Designing a minibinder against a BrnT family toxin

The site on this BrnT family toxin from a Vulcanimicrobiota bacterium poses a mixed chemical problem. An exposed strand, Y41 to E47, offers backbone hydrogen bonds amid charged and aromatic side chains, while a neighboring helix presents V97, T98 and Y99. A binder has to accommodate both surfaces. All structures and binding effects here are computational predictions, with no experimental measurement behind them.

Target sequence: MDEDDYRDDGYEWSEAKSADRMARSGFDFHAARRVLESDRYVERWDERHSGLDEERVVATGMLGPAYISVVYTPRGSRKRIISAFEADDDDIADFMVTYALE

Starting binder sequence: DNTEREVYDLEDATAVVEYDKDTRELIITVTEKETGRKQRYRFKKIEPNFTVDVIENKDGDVEIIIELPGGTVDLTIPKEALKNQ

A model of the two together, with the target as the first chain:
Amino acid sequence: MDEDDYRDDGYEWSEAKSADRMARSGFDFHAARRVLESDRYVERWDERHSGLDEERVVATGMLGPAYISVVYTPRGSRKRIISAFEADDDDIADFMVTYALE
Amino acid sequence: DNTEREVYDLEDATAVVEYDKDTRELIITVTEKETGRKQRYRFKKIEPNFTVDVIENKDGDVEIIIELPGGTVDLTIPKEALKNQ
């Protein structure tokens, strides 16, 4: 049921999906949004011109000692978090080089 | 005006590299000439000591090479991603 959606001034997401991520990976979307609130992440996205598809942005950054990717779509003044998961090696490498980490 | 901007006019695409000295944000936008489709990358809080080069290889892929103090970021946009996305 979508009535369990989280929503505030800047973010929204399915609480069911957030809880599922916590059970599978040990972080929820409250934690994942920290990447989007940080000043250190790398984004990539494909802008569509026809307006047929929603934009999906993949932001990669650190959550504590872990590297995660957060997928979101713009929803007016909010970002809807669609998914969050452990980042792949290429995104991690790009992040580490960008910010001179080892 | 604190935004530095460089344009790369490639065979099948135009790449625009923008760096805002105030926000220290680097944005690279690649636009395919035939379709107008865009691919975009954003890097936050980048110190100004970087270089960017953009090339189009023989396969029609666009390669973005960013030299940073931490090393080199090499981004490849496949030709099919430019034309079909």

The starting binder lays its fourth strand along the target strand, pairing its K38, R40 and R42 with target E47, W45 and E43. Each trial modifies the working design, the best so far, and is compared with it. Substitutions always refer to the binder.

Trial 1 is R42→Q, in the pairing strand. Besides its backbone bond, the arginine forms a salt bridge with target E43 and lies against target W45. The variant underperforms in silico and is set aside. It has no reliable pose, but a shorter, neutral glutamine cannot form the salt bridge, which may explain the loss.

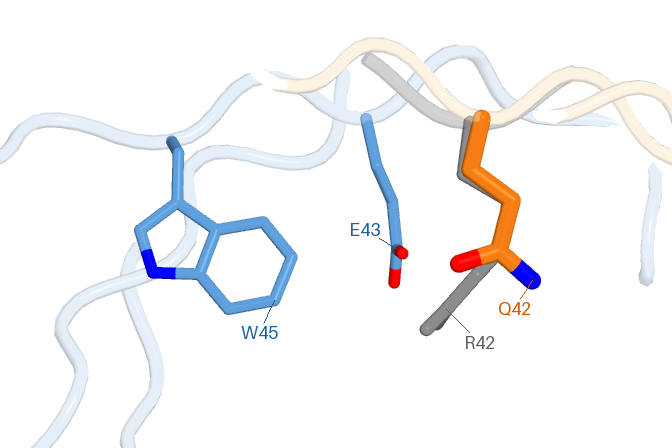
R42→Q beside target E43 and W45, with the old side chain gray, the new one orange and target residues blue. In every panel, a dashed line is a polar contact in that particular model; the discussion ignores those that don't recur across predictions.

Trial 2, Q85→R, changes the binder's last residue, which has no persistent contact with the target. The predicted effect is neutral, and Q85 stays. Arginine also fails to engage, so its charge apparently adds little here.

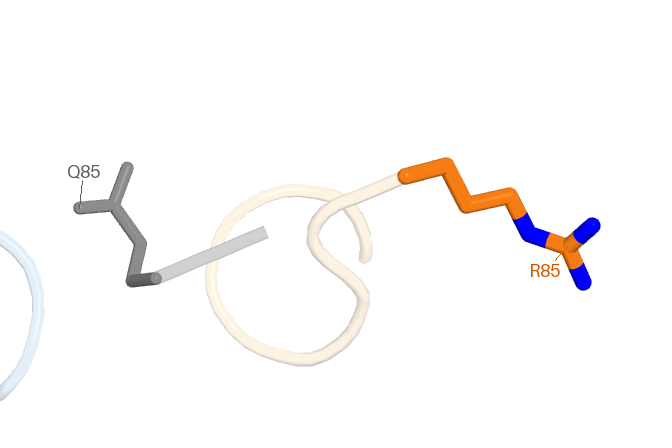
Q85→R, with the old binder laid onto the new pose and no target residue near enough to draw.

Trial 3 is K38→F. This strand lysine pairs with the backbone of target E47 and rests against E47 and H49. The substitution is predicted to be tolerated, without gain, and is not kept. Phenylalanine still touches E47, but the backbone bond and H49 contact disappear, as does the contact of binder L68 with target V97. Those interactions seem dispensable in this design.

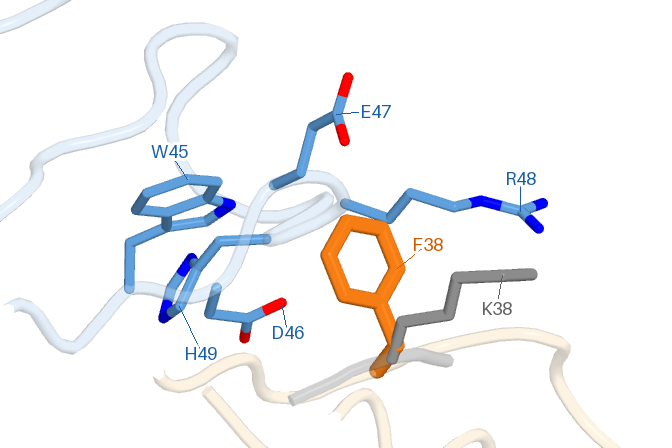
K38→F alongside target W45 through H49.

Trial 4, I46→S, alters a loop residue that grazes target T98 and Y99. It is computed to be unfavorable, so isoleucine remains. No dependable pose emerges. Serine may give up useful nonpolar cover near the helix or loosen the loop, though such light contacts leave the cause uncertain.

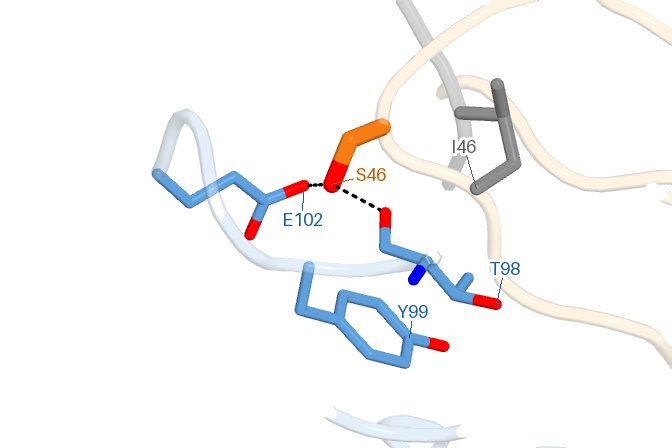
I46→S near target T98, Y99 and E102.

In trial 5, Q85→V replaces the terminal glutamine, again with no lasting target contact at stake. The variant performs about as well as the working design in silico and is not adopted. Its pose is uncertain, which weakens the comparison, but neither replacement suggests a benefit at this position.

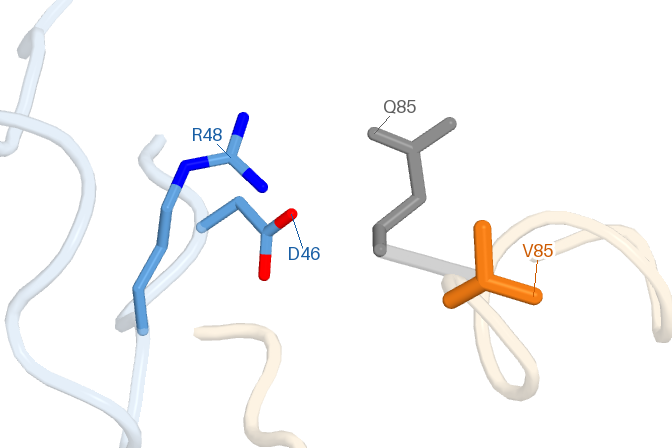
Q85→V laid onto the earlier design's pose, with target D46 and R48.

Trial 6 is R40→N, in the middle of the pairing strand. The arginine bonds to target W45 backbone to backbone, lies against that residue and forms a salt bridge with target E47. The variant outperforms by a wide margin in silico and becomes the working design. Asparagine gives up the salt bridge, keeps the W45 contacts and adds a hydrogen bond to the W45 backbone. A short amide can reach the main chain of the adjacent strand with little flexibility to lose, which plausibly outweighs an exposed charge pair.

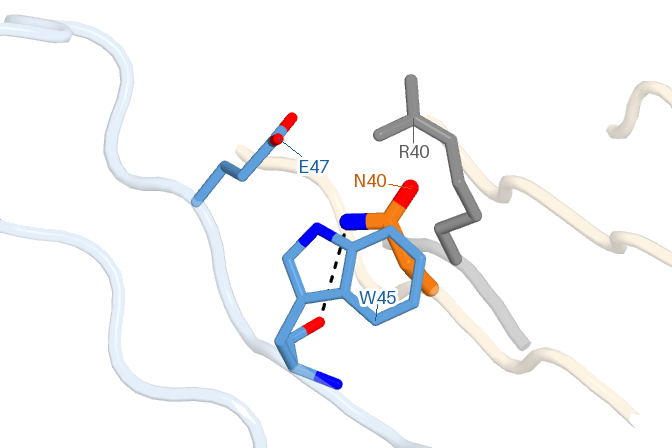
R40→N with target W45 and E47.

Trial 7 combines K38→R, Q39→E and L75→V. In the working design, K38 pairs with target E47, Q39 hydrogen-bonds to target D46, and L75, in the seventh strand, brushes target D94. The combination is predicted to be severely damaging and is dropped. It yields no trustworthy pose. Glutamate could repel D46, and valine could leave a gap in the binder, but no single substitution can be blamed.

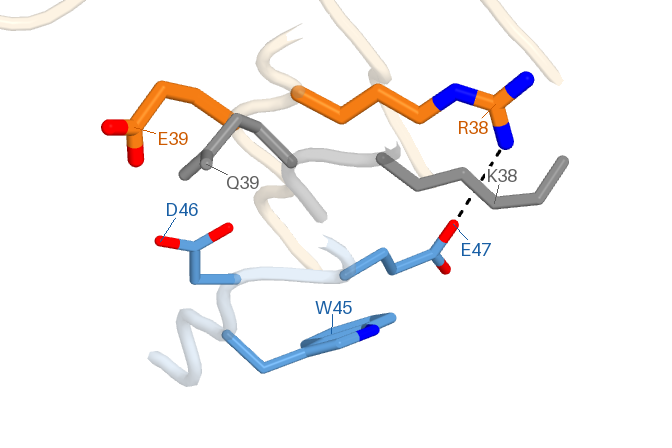
K38→R and Q39→E opposite target W45, D46 and E47.

Trial 8, K44→D, falls in the loop after the pairing strand. The lysine forms a salt bridge with target D39, and its backbone bonds to target Y41 and Y99. The change is computed to be strongly unfavorable, and K44 is retained. The variant cannot be placed with confidence. Aspartate would turn attraction to D39 into repulsion, perhaps unsettling a loop that links the target's strand and helix.

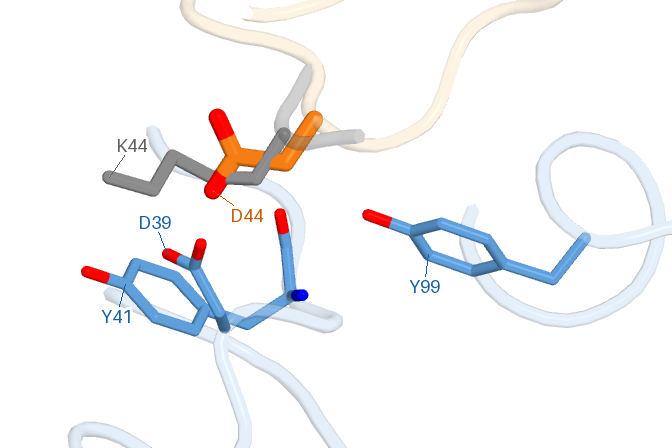
K44→D laid onto the earlier design's pose, with target D39, Y41 and Y99.

Trial 9 is R37→A. This strand arginine forms a salt bridge with target D46 but also lies against the like-charged target R48. The result is essentially unchanged in silico, and R37 stays. Alanine only skims target E47 and H49, and binder Q39 loses its close contact with D46. Removing an attraction and a repulsion together may roughly cancel out.

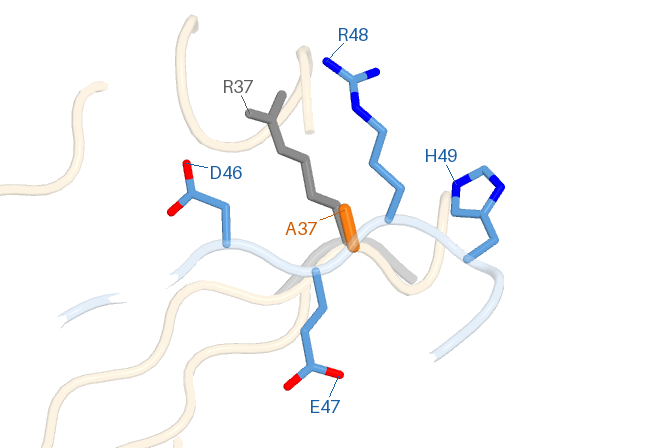
R37→A near target D46, E47, R48 and H49.

Trial 10, G70→K, adds a side chain to a loop that lightly touches target V97 and A100. The variant underperforms heavily in silico and is discarded. No credible pose is found. Lysine may crowd the helix, or the turn may need backbone angles that glycine adopts most easily.

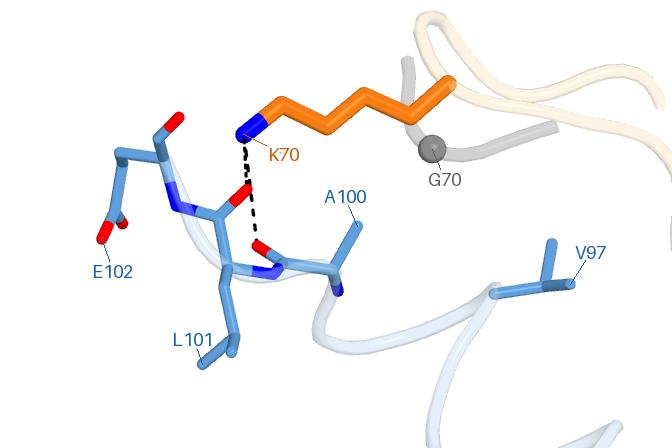
G70→K beside target V97, A100, L101 and E102.

Trial 11 makes G36→N, Y41→H and F43→Q together in the pairing strand. Binder G36 just reaches target H49, binder Y41 leans on target R44, and F43 sits against target V42 and T98. The set is computed to be highly unfavorable and is not carried forward. Its pose is unresolved. Trading large aromatic rings for more polar groups could weaken packing, although the individual effects cannot be separated.

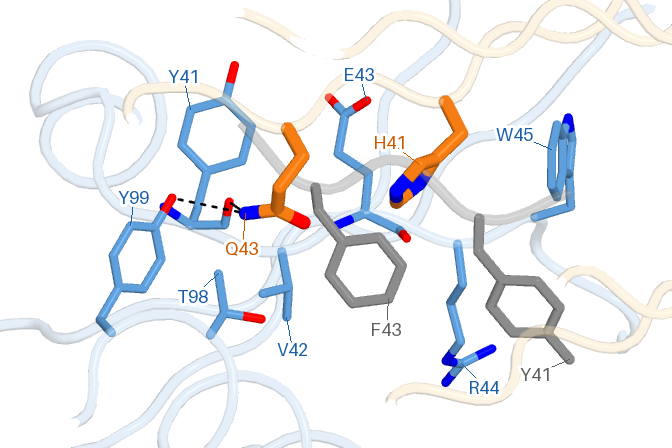
F43→Q and Y41→H facing target Y41 through W45, T98 and Y99.

Trial 12, E25→D, shortens an acidic side chain in the third strand that has no regular contact with the target. It is predicted to be highly advantageous and joins the working design. Aspartate makes no steady contact either, so the interface does not explain the gain. An effect on the binder's own conformation is possible.

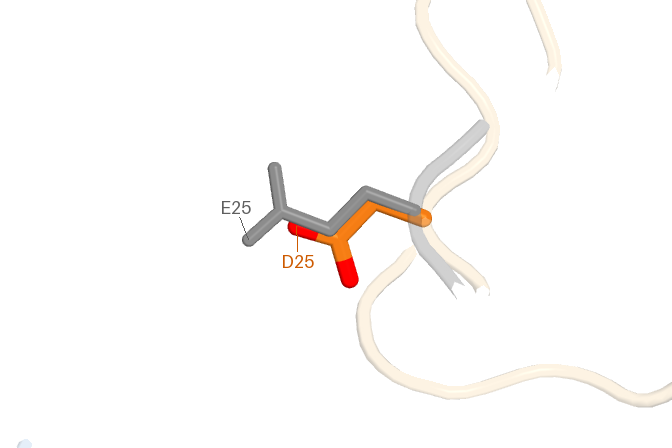
E25→D, with no target residue close enough to draw.

Trial 13 is L75→S, at the strand leucine that brushes target D94. The variant falls far short of the working design in silico, so leucine stays. Serine still grazes D94, but binder Q39 loses its close contact with target D46, and binder K45 loses its salt bridge with target D39. These distant losses suggest that leucine's bulk supports the fold that positions the interface. That would also fit trial 7, where valine was one of the changes.

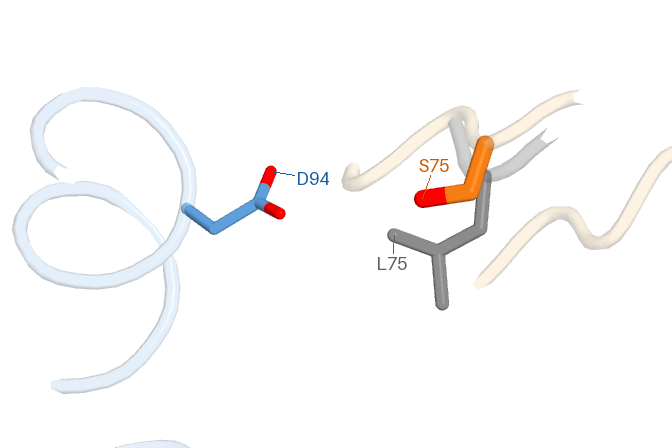
L75→S near target D94.

Trial 14 makes F43→S alone, replacing the ring that sits against target V42 and T98. The prediction is strongly unfavorable, and F43 is kept. Serine makes only glancing contact with either residue. A large hydrophobic group appears necessary to fill the space between the target's strand and helix, consistent with the glutamine-containing variant of trial 11.

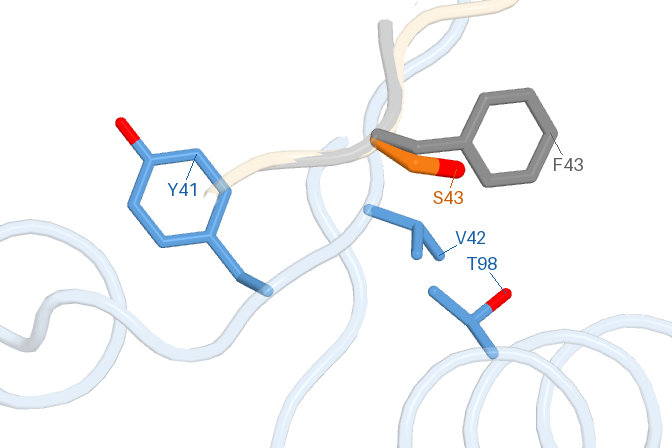
F43→S with target Y41, V42 and T98.

Trial 15 combines D1→S at the N-terminus, I55→F in the fifth strand and A81→D in the binder's helix. None of the original residues holds a contact with the target. The variant outperforms in silico and becomes the working design. The new residues also make no sustained contact, so the reason is unclear and the credit belongs to the group.

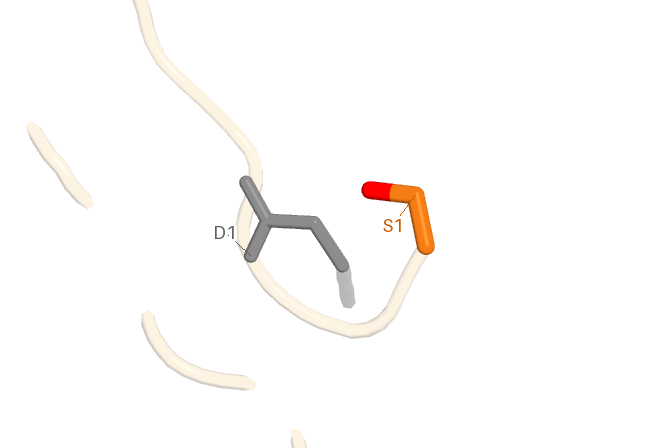
D1→S, with no target residue within drawing range.

Trial 16 is K38→W, at the lysine that pairs with and rests against target E47. It is predicted to be very damaging and is rejected. Tryptophan keeps the backbone pairing, adds a hydrogen bond to E47 and touches target W45, while binder L68 regains target V97. However, binder N40 loses its added bond to the W45 backbone and a hydrogen bond it had acquired to E47, and binder R37 loses its salt bridge with target D46. Since phenylalanine was tolerated before N40 was introduced, the likely problem is the larger ring disturbing this newer network.

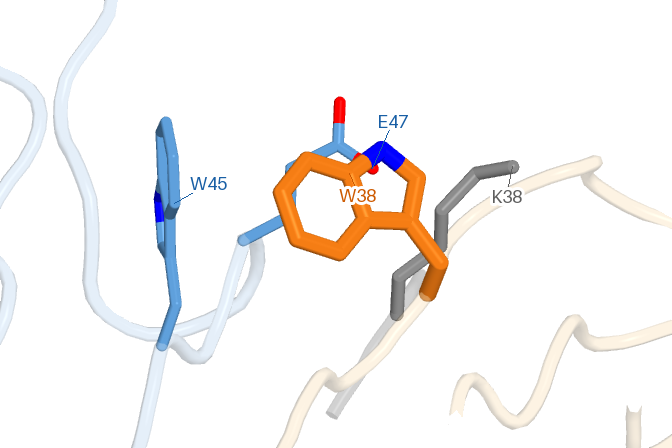
K38→W with target W45 and E47.

The best design overall comes from trial 15 and carries D1→S, E25→D, R40→N, I55→F and A81→D. It far outperforms the starting binder in silico, and its interface is predicted with confidence.

Final binder sequence: SNTEREVYDLEDATAVVEYDKDTRDLIITVTEKETGRKQNYRFKKIEPNFTVDVFENKDGDVEIIIELPGGTVDLTIPKEDLKNQ

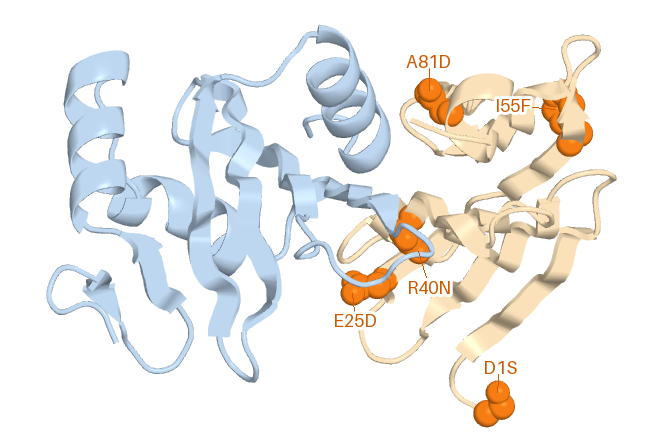
The final complex, with the target pale blue, the binder pale orange and side chains that differ from the start as orange spheres.

For this target, the predictions favor a binder whose backbone pairs with target Y41, E43, W45 and E47 through positions 44, 42, 40 and 38. They favor a short amide at 40 to bond with the W45 backbone, and positive side chains at 42 and 44 to meet target E43 and D39. Position 43 is best served by a large hydrophobic ring against target V42 and T98, with binder V73 adding contact to target D94 and V97. Around this core, the models prefer glycine at 70 and hydrophobic bulk at 46 and 75, while 37 and 85 appear more permissive. They argue against an acid at 44, lysine at 70, serine at 43, 46 or 75, and tryptophan at 38 beside N40, where new contacts come at the expense of neighboring ones.